# Shaping an antibody interface against ThiS

The target is ThiS from Gammaproteobacteria, a small sulfur carrier protein in thiamine biosynthesis.

Target sequence: MNIFLNGQKIDTKSQTLKDLLLEQSFDIKCIATAINSDFMPRKAYETKVLEENMHIEVVSPMQRG

The binder is an antibody Fv, numbered sequentially along each chain.

Starting sequences: VH: QVQLVQSGAEVKKPGASVKVSCKAFGYAFLNYEIHWVRQAPGQGLEWVGWILPVFDQINYAQKFQGRVTMTRDTSISTAYMELSRLRSDDTAVYYCARIIRLGRRDLGLAYWGQGTMVTVSS VL: DIQMTQSPSSVSASVGDRVTIACRASQSISDYLNWYQQRPGKAPQLLIYAASTLQSGVPSRFSGSGSGTDFTLTINSLQPEDFATYYCQQNYTSTVTFGGGTKLEIK

Folding the sequences together gives this model.
């Protein structure tokens, strides 16, 4: 399945937002996410099902390149 | 469709404060840094600081530490910059701007507000 | 803070000329260097990010090069709309700094 993570195309076997974030080595407790410009609360990570070509934005405190 | 719309021009006396707003449209306001950059008449660009709204994380340029406060109101997708104890050399156009991001890397400031002229005169 | 030094501070050139503008960082910033164009009375516009990558919509006559401390913006075959002020800016650290600017004027 292809998704876009901060503009980068990712081919993933993950089915949920949480699994994708863990696959990409994000610290779930320290990030914020949005899908298609809609803020995604942390409580929803386990239940949010990934869809083909989904646009996911992730930010962490201190992320500067 | 990303757009930043700033509040109108301000005229202030020395010693006063000014608060400039920057309303964001067309993107996830919480998840992107808003930078503030000023430009005195005939001068170059000067970085004032940034705020990351989701974490209320802030970084000020050393020159402005102690005089600048950056805040946001997440309910109306608006960032604010307040500069206190104004003096004549604070006369400038104040811009808000948003970064672009690719992967885990923050890149340049691709989206700019129209600018807010702040004039400080006695 | 990382200091960014631009040279020259101004340059006079004619339509069709090739112009180079230099930017030097006080310490290595890898390729975390951005270039902006500012036309009179307008907000700055991003031209180049990551030292050499053109922002969407920027004409191919603009190019950037360099890594570490020494960077160059090159404009090939100047057009009338290119007469503006150009700024470099580093985002290697969370404390952002701009260069002093280079004003490009018509001869």
């Amino acid at each position: 399945m292809n998704i876009f993570l901060n503009g980068q195309k990712i081919d993933t076997k993950s089915q949920t937002l949480k699994d994708l974030l863990l696959e990409q080595s994000f610290d779930i407790k320290c990030i914020a996410t949005a899908i298609n410009s809609d803020f995604m609360p942390r409580k929803a990570y386990e239940t949010k099902v990934l869809e083909e070509n989904m646009h996911i934005e992730v930010v962490s405190p201190m992320q500067r390149g | 469709q990303v757009q930043l719309v700033q509040s109108g021009a301000e005229v202030k006396k020395p010693g006063a404060s000014v608060k400039v707003s920057c309303k964001a449209f067309g993107y996830a306001f919480l998840n992107y840094e808003i930078h503030w950059v000023r430009q005195a008449p005939g001068q170059g660009l000067e970085w004032v600081g940034w705020i990351l709204p989701v974490f209320d994380q802030i970084n000020y340029a050393q020159k402005f530490q102690g005089r600048v406060t950056m805040t946001r109101d997440t309910s109306i997708s608006t960032a604010y910059m307040e500069l206190s104890r104004l003096r004549s050399d604070d006369t400038a156009v104040y811009y808000c701007a948003r970064i672009i991001r690719l992967g885990r890397r923050d890149l340049g400031l691709a989206y700019w507000g129209q600018g807010t002229m702040v004039t400080v005169s006695s | 803070d990382i200091q960014m030094t631009q040279s020259p501070s101004s340059v006079s050139a004619s339509v069709g000329d090739r112009v180079t503008i230099a930017c030097r960082a006080s310490q290595s910033i890898s390729d975390y260097l951005n270039w902006y164009q500012q036309r009179p009375g307008k907000a700055p516009q991003l031209l180049i990010y990551a030292a050499s990558t053109l922002q969407s919509g920027v004409p191919s006559r603009f190019s950037g090069s360099g890594s570490g401390t020494d960077f160059t913006l090159t404009i090939n075959s100047l057009q009338p709309e290119d007469f503006a002020t150009y700024y470099c800016q580093q985002n290697y650290t969370s404390t952002v700094t701009f260069g002093g600017g280079t004003k490009l004027e018509i001869k």

The site on the target includes the strand residues Ala32, Ala34, Glu57 and Val59, the loop residues Asn6, Phe26 and Phe39, and the tail from Pro61 onward. All structures and binding outcomes here come from computation, and none is measured. Each trial is compared with the reference, the best design so far, which is initially the starting design.

## The target's tail and the loops beside it

Q: Does heavy Q57F with light Y32N make a better binder than the reference?

A: No, it is predicted to be a poorer one. In the reference, heavy Gln57 rests against target Pro61, and light Tyr32 against target Gly65. The replacements add an aromatic ring at one position and remove one at the other. The variant cannot be placed reliably, so neither can be singled out.

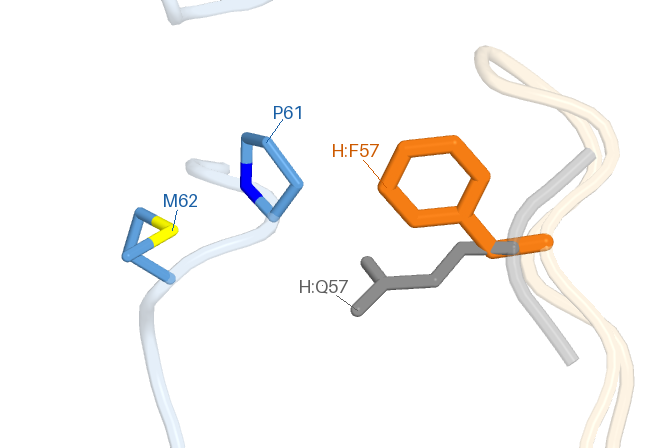
Heavy Q57F near target Pro61 and Met62, with the old side chain gray, the new one orange and target residues blue. These views use one predicted model apiece and draw its polar contacts as dashes; the text counts only contacts that most of the models share.

Q: Would you expect heavy L102I with light T93R to help engage the target?

A: No, predicted engagement is about the same, and the reference stands. Heavy Ile102, which branches closer to the backbone than leucine, keeps the contact with target Gln8 but loses Gly7. Light Thr93 only grazes target Arg64, whereas arginine forms a backbone-to-backbone hydrogen bond with it and lies against Gly65. Light Tyr32 also gains contact with target Arg64, yet these additions bring no net benefit.

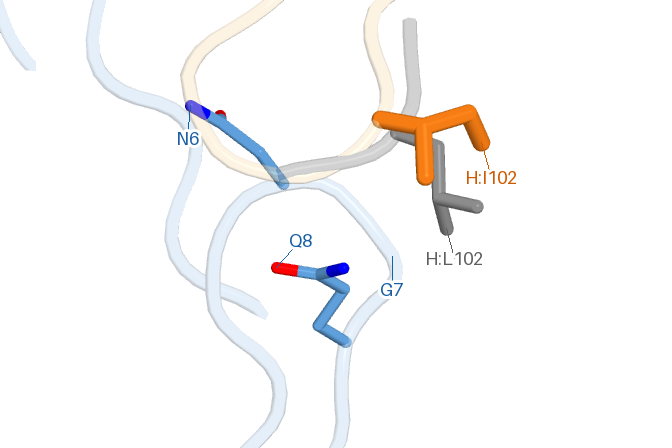
Heavy L102I beside target Asn6, Gly7 and Gln8.

Q: If the binder carried light T93R/V96L, would binding get stronger?

A: No, modelled binding stays about level, and neither replacement is kept. This time light Arg93 merely brushes target Arg64 and Gly65. Light position 96 makes no lasting target contact as valine or leucine, which fits the lack of change.

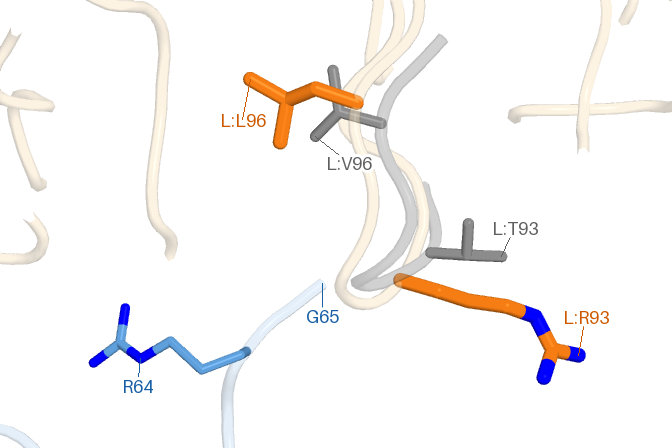
Light T93R/V96L with target Arg64 and Gly65.

## The strand face and the Asn6 loop

Q: Is heavy Y32L/R101Y with light S94L worth making?

A: Probably not; binding is predicted to fall sharply. In the reference, heavy Tyr32 lies against target Glu57 and hydrogen-bonds to it, heavy Arg101 contacts target Asn6 and Val59, and light Ser94 meets target Arg64. Leucine cannot supply tyrosine's hydrogen bond, which may contribute, but the variant has no dependable structure to confirm this.

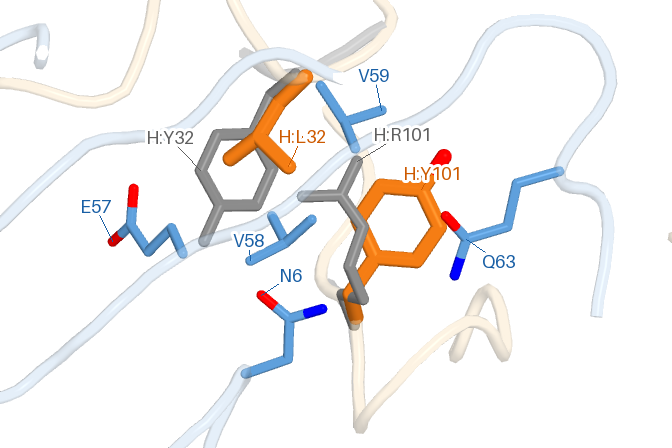
Heavy Y32L/R101Y, overlaid on the reference pose, with target Asn6, Glu57 and Val59.

Q: Is it true that heavy N31D/Y32H leaves binding unaffected?

A: No, binding is expected to drop. Heavy Asn31 sits on target Val59, and heavy Tyr32 bonds to target Glu57. Aspartate would bring a negative charge near a nonpolar side chain and an acid, while the shorter histidine may not reach tyrosine's partner. Both ideas are inferences, since the variant's placement is uncertain.

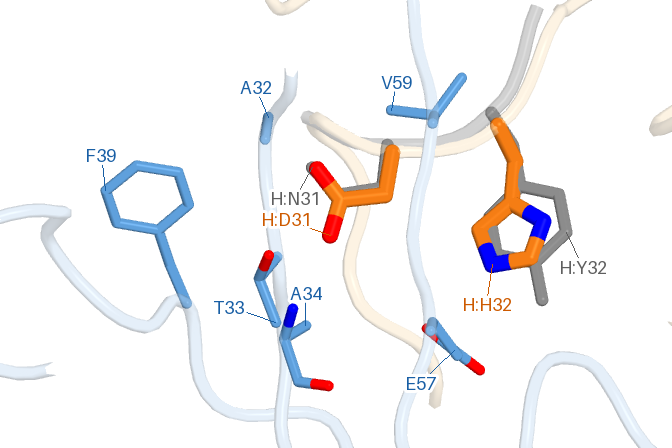
Heavy N31D/Y32H with target Ala32, Ala34, Glu57 and Val59.

Q: True or false: relative to the reference, heavy R101K/G103L favors binding.

A: False; computed binding is essentially unchanged, so the reference stays. Heavy Lys101 only skims target Asn6, and heavy Leu103 gives up glycine's backbone hydrogen bonds to that residue, just brushing target Met62. The binder shifts: heavy Leu52 and Phe55 leave target Val59, and heavy Gln57 leaves target Pro61. In apparent compensation, heavy Trp50 meets target Arg64, and heavy Leu102 reaches target Val59 and Met62.

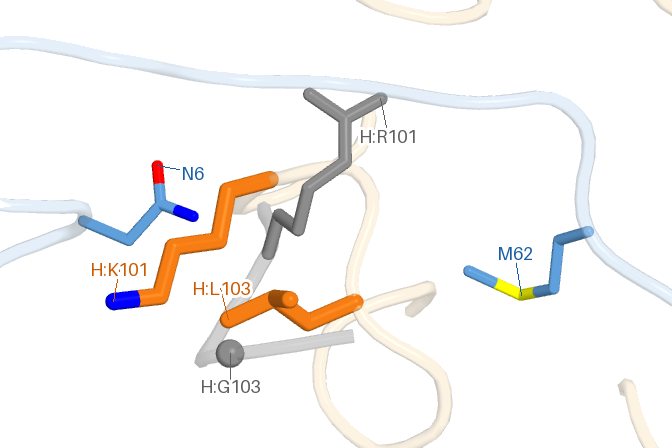
Heavy R101K/G103L with target Asn6 and Met62, the reference binder overlaid on the new pose.

## Around the rim of the site

Q: Is the version with heavy W50N/R105D and light Y92L a better binder?

A: No, it is predicted to be far poorer. Heavy Trp50 and light Tyr92 have no persistent target contact in the reference, and heavy Arg105 scarcely reaches target Gln63. These contacts do not explain the loss, and no reliable complex emerges. Removing aromatic rings and reversing a charge might disturb the binder's own loops.

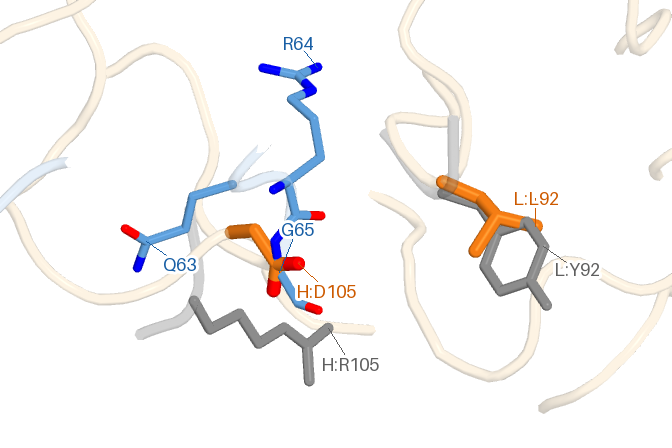
Heavy R105D and light Y92L, overlaid on the reference pose, with target Gln63, Arg64 and Gly65.

Q: Should heavy V54E/G103S with light Y92W help the binder engage?

A: No, the prediction is that it hinders engagement. Heavy Val54 sits against target Ala32, a nonpolar spot where glutamate could be costly to bury. Serine may restrict the backbone through which heavy Gly103 bonds to target Asn6, although the earlier leucine variant shows that glycine can be replaced. Light Tyr92 has no steady contact to lose, and the new contacts are unresolved.

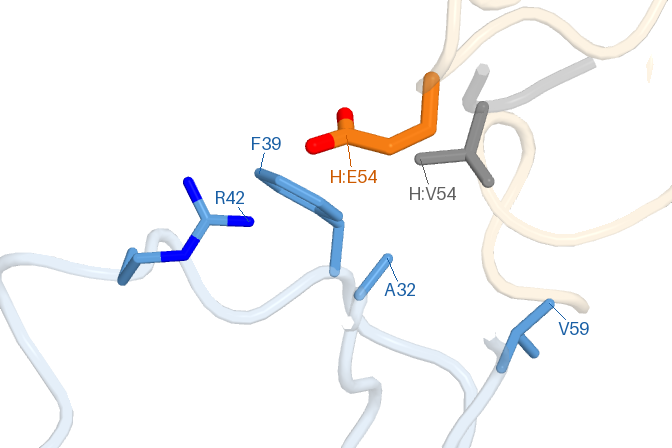
Heavy V54E with target Ala32, Phe39, Arg42 and Val59.

Q: Would binding strengthen with heavy A28T/D106I and light Y32H?

A: No, it is expected to weaken instead. Isoleucine cannot keep the salt bridge from heavy Asp106 to target Arg64. Heavy Ala28, against target Ser37, also grows, while light Tyr32, against target Gly65, shrinks. Without a trustworthy pose, the cause remains open.

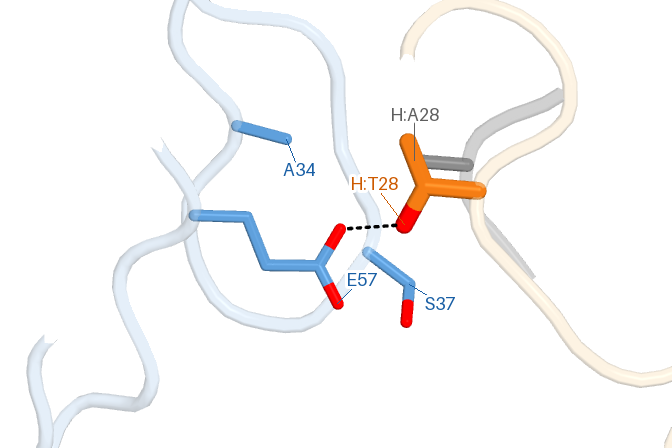
Heavy A28T near target Ala34, Ser37 and Glu57.

Q: Is heavy A28N/L102N a worthwhile change?

A: Probably not; a fall in binding is predicted. Heavy Ala28 contacts target Ser37, and heavy Leu102 covers target Gly7 and Gln8. Asparagine puts a polar amide at both positions, possibly without hydrogen-bond partners to repay the water it sheds. The model cannot settle where this variant sits.

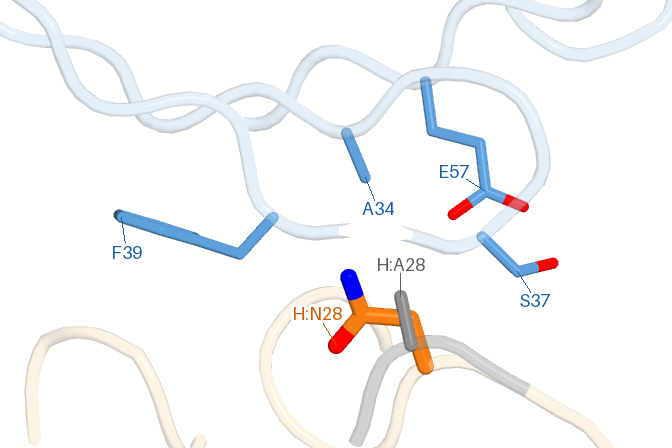
Heavy A28N near target Ala34, Ser37, Phe39 and Glu57.

Q: Does heavy G103K/R104Y leave binding as it is?

A: No, computed binding drops. In the reference, heavy Gly103 bonds to target Asn6, while heavy Arg104 lies against target Phe26 and hydrogen-bonds to the backbone of target Gln24. Its own backbone bonds to target Gln63. Lysine adds bulk, and tyrosine lacks arginine's flexible reach and charge, so this network plausibly suffers, though the new arrangement is unclear.

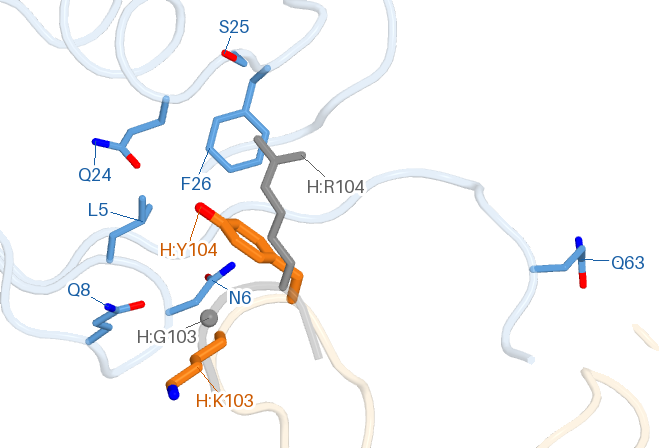
Heavy G103K/R104Y with target Asn6, Gln24, Phe26 and Gln63.

Q: True or false: heavy E33D with light S94N favors binding over the reference.

A: False; predicted binding is about the same, and the pair is not kept. Heavy Asp33 preserves glutamate's salt bridge to target Arg64, suggesting that either acid can reach. Light Asn94 only grazes target Gln63 and Arg64, where serine rests against Arg64.

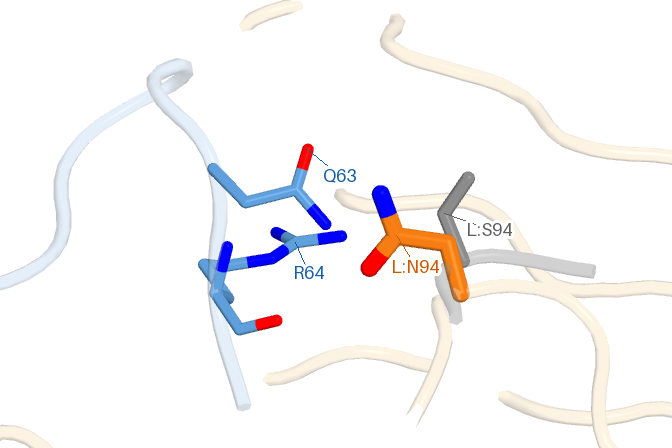
Light S94N beside target Gln63 and Arg64.

## The surface around Ala32 and Val59, and its flanks

Q: Does heavy L52D/V54M/R104Q give a better binder than the reference?

A: No, the modelled binder is much poorer. Heavy Leu52 covers target Val59, and heavy Val54 meets target Ala32, so aspartate brings charge and methionine extra length to a nonpolar surface. Glutamine removes the charge of heavy Arg104 beside target Gln24 and Phe26. Any of these could matter, and no convincing pose separates them.

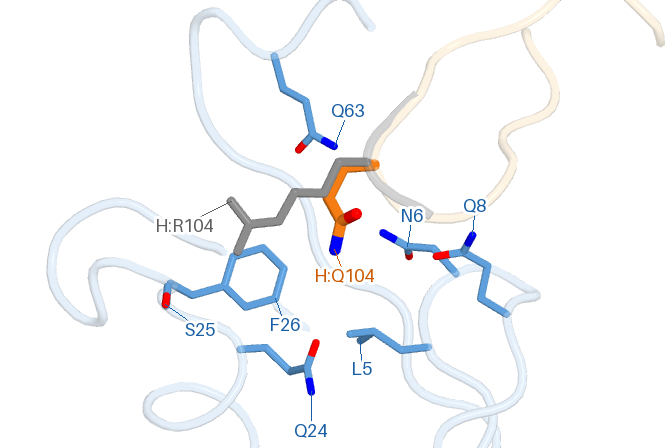
Heavy R104Q, overlaid on the reference pose, with target Gln24, Ser25 and Phe26.

Q: Would you expect heavy F55I/Q57P to aid engagement?

A: No, it is predicted to hinder it severely. The ring of heavy Phe55 spreads across target Ile31, Ala32, Val59, Ser60 and Pro61, and heavy Gln57 also meets that proline. Isoleucine probably covers less of this surface, and a new proline may distort the binder's backbone. The variant's own contacts cannot be assigned.

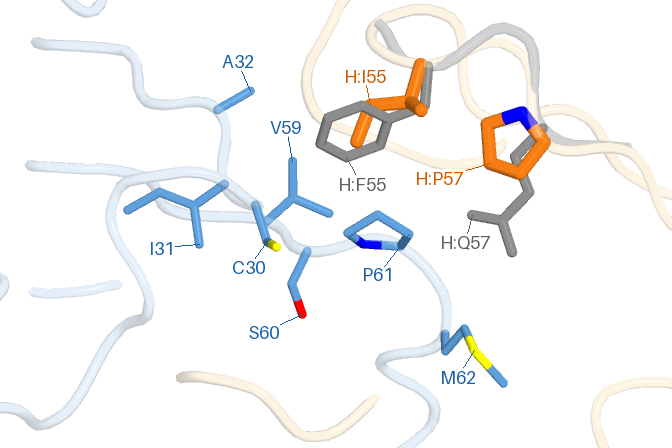
Heavy F55I/Q57P, overlaid on the reference pose, with target Ile31, Ala32, Val59 and Pro61.

Q: If the binder carried heavy N31L and light V96L, would binding get stronger?

A: Yes, predicted binding is far stronger, and this design becomes the reference. Where heavy Asn31 contacts only target Val59, leucine also lies across Ala32, Thr33, Ala34 and Glu57. A nonpolar side chain of similar size plausibly buries this strand face better than an amide. Light position 96 still makes no steady target contact. The contacts therefore point toward heavy Leu31, but neither replacement is tested alone, and both carry forward.

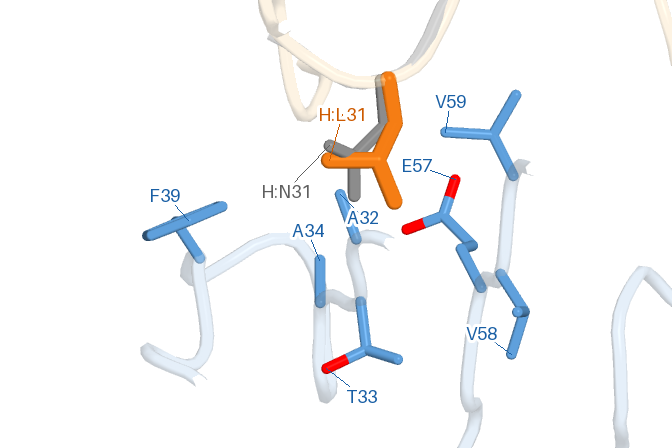
Heavy N31L with target Ala32, Thr33, Ala34, Glu57 and Val59.

Q: Is heavy L102I with light N91D/T93R worth adding?

A: Probably, yes; a gain is predicted, and all three enter the new reference. Heavy Ile102 again keeps target Gln8 and loses Gly7. Light positions 91 and 93, previously without steady contact, now reach target Arg64: light Arg93 through a backbone hydrogen bond, light Asp91 only marginally. The aspartate may attract that positive charge. However, the other two replacements were neutral together on a different reference, so the comparison does not isolate it.

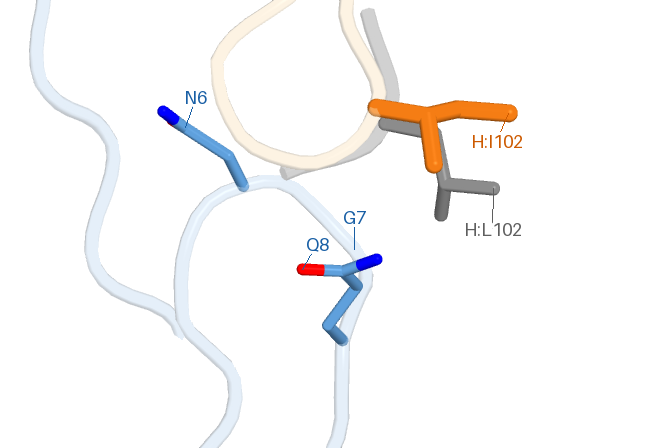
Heavy L102I with target Asn6, Gly7 and Gln8.

Q: Is it true that heavy L31I/R101K/R104H leaves binding unaffected?

A: No, predicted binding drops steeply, and the reference stands. Heavy Ile31 loses target Thr33 and Phe39, both touched by leucine in the current reference. Heavy Lys101 merely skims target Asn6 and Val58, where arginine rests on Asn6 and Val59. Heavy His104 keeps target Phe26 but loses the bond to Gln24, and light Arg93 loses its bond to target Arg64. Modest changes in shape and reach seem to add up.

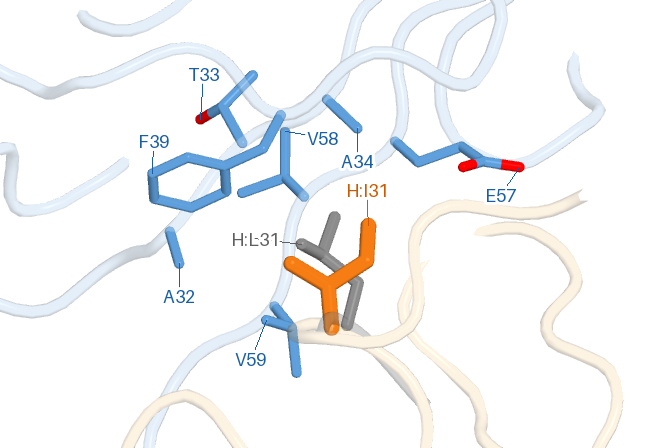
Heavy L31I with target Ala32, Thr33, Ala34, Phe39 and Val59.

## The whole interface

The best design overall carries heavy N31L/L102I and light N91D/T93R/V96L. It is predicted to bind far better than the start, with a confidently modelled interface.

Final sequences: VH: QVQLVQSGAEVKKPGASVKVSCKAFGYAFLLYEIHWVRQAPGQGLEWVGWILPVFDQINYAQKFQGRVTMTRDTSISTAYMELSRLRSDDTAVYYCARIIRIGRRDLGLAYWGQGTMVTVSS VL: DIQMTQSPSSVSASVGDRVTIACRASQSISDYLNWYQQRPGKAPQLLIYAASTLQSGVPSRFSGSGSGTDFTLTINSLQPEDFATYYCQQDYRSTLTFGGGTKLEIK

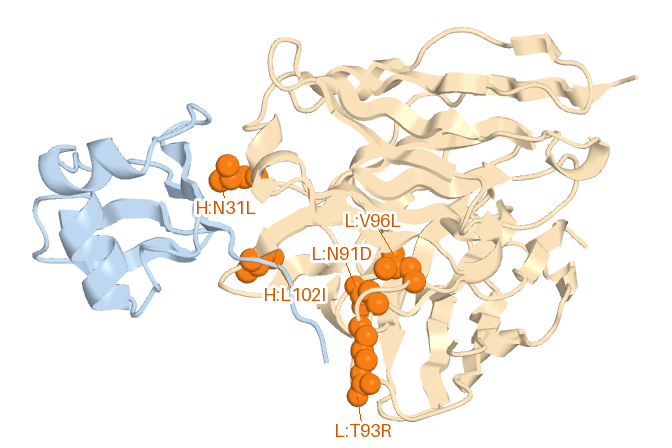
The final complex, with the target pale blue, the binder pale orange and side chains that differ from the start as orange spheres.

The predictions favor nonpolar cover for the surface around target Ala32 and Val59: leucine at heavy 31, together with heavy Leu30, Leu52, Val54 and the broad ring of Phe55. Around this patch they favor polar partners with enough reach, namely heavy Tyr32 for target Glu57, heavy Arg101 and the Gly103 backbone for target Asn6, and heavy Arg104 for target Gln24 and Phe26. Target Arg64 is served by an acid at heavy 33, a backbone bond from light 93 and possibly an acid at light 91. Heavy 102 accepts leucine or isoleucine.

The predictions disfavor combinations that put acids on the nonpolar patch at heavy 31, 52 or 54, or that replace heavy Tyr32, Phe55 or Arg104. Because every trial changes several residues together, these preferences at individual positions remain inferences.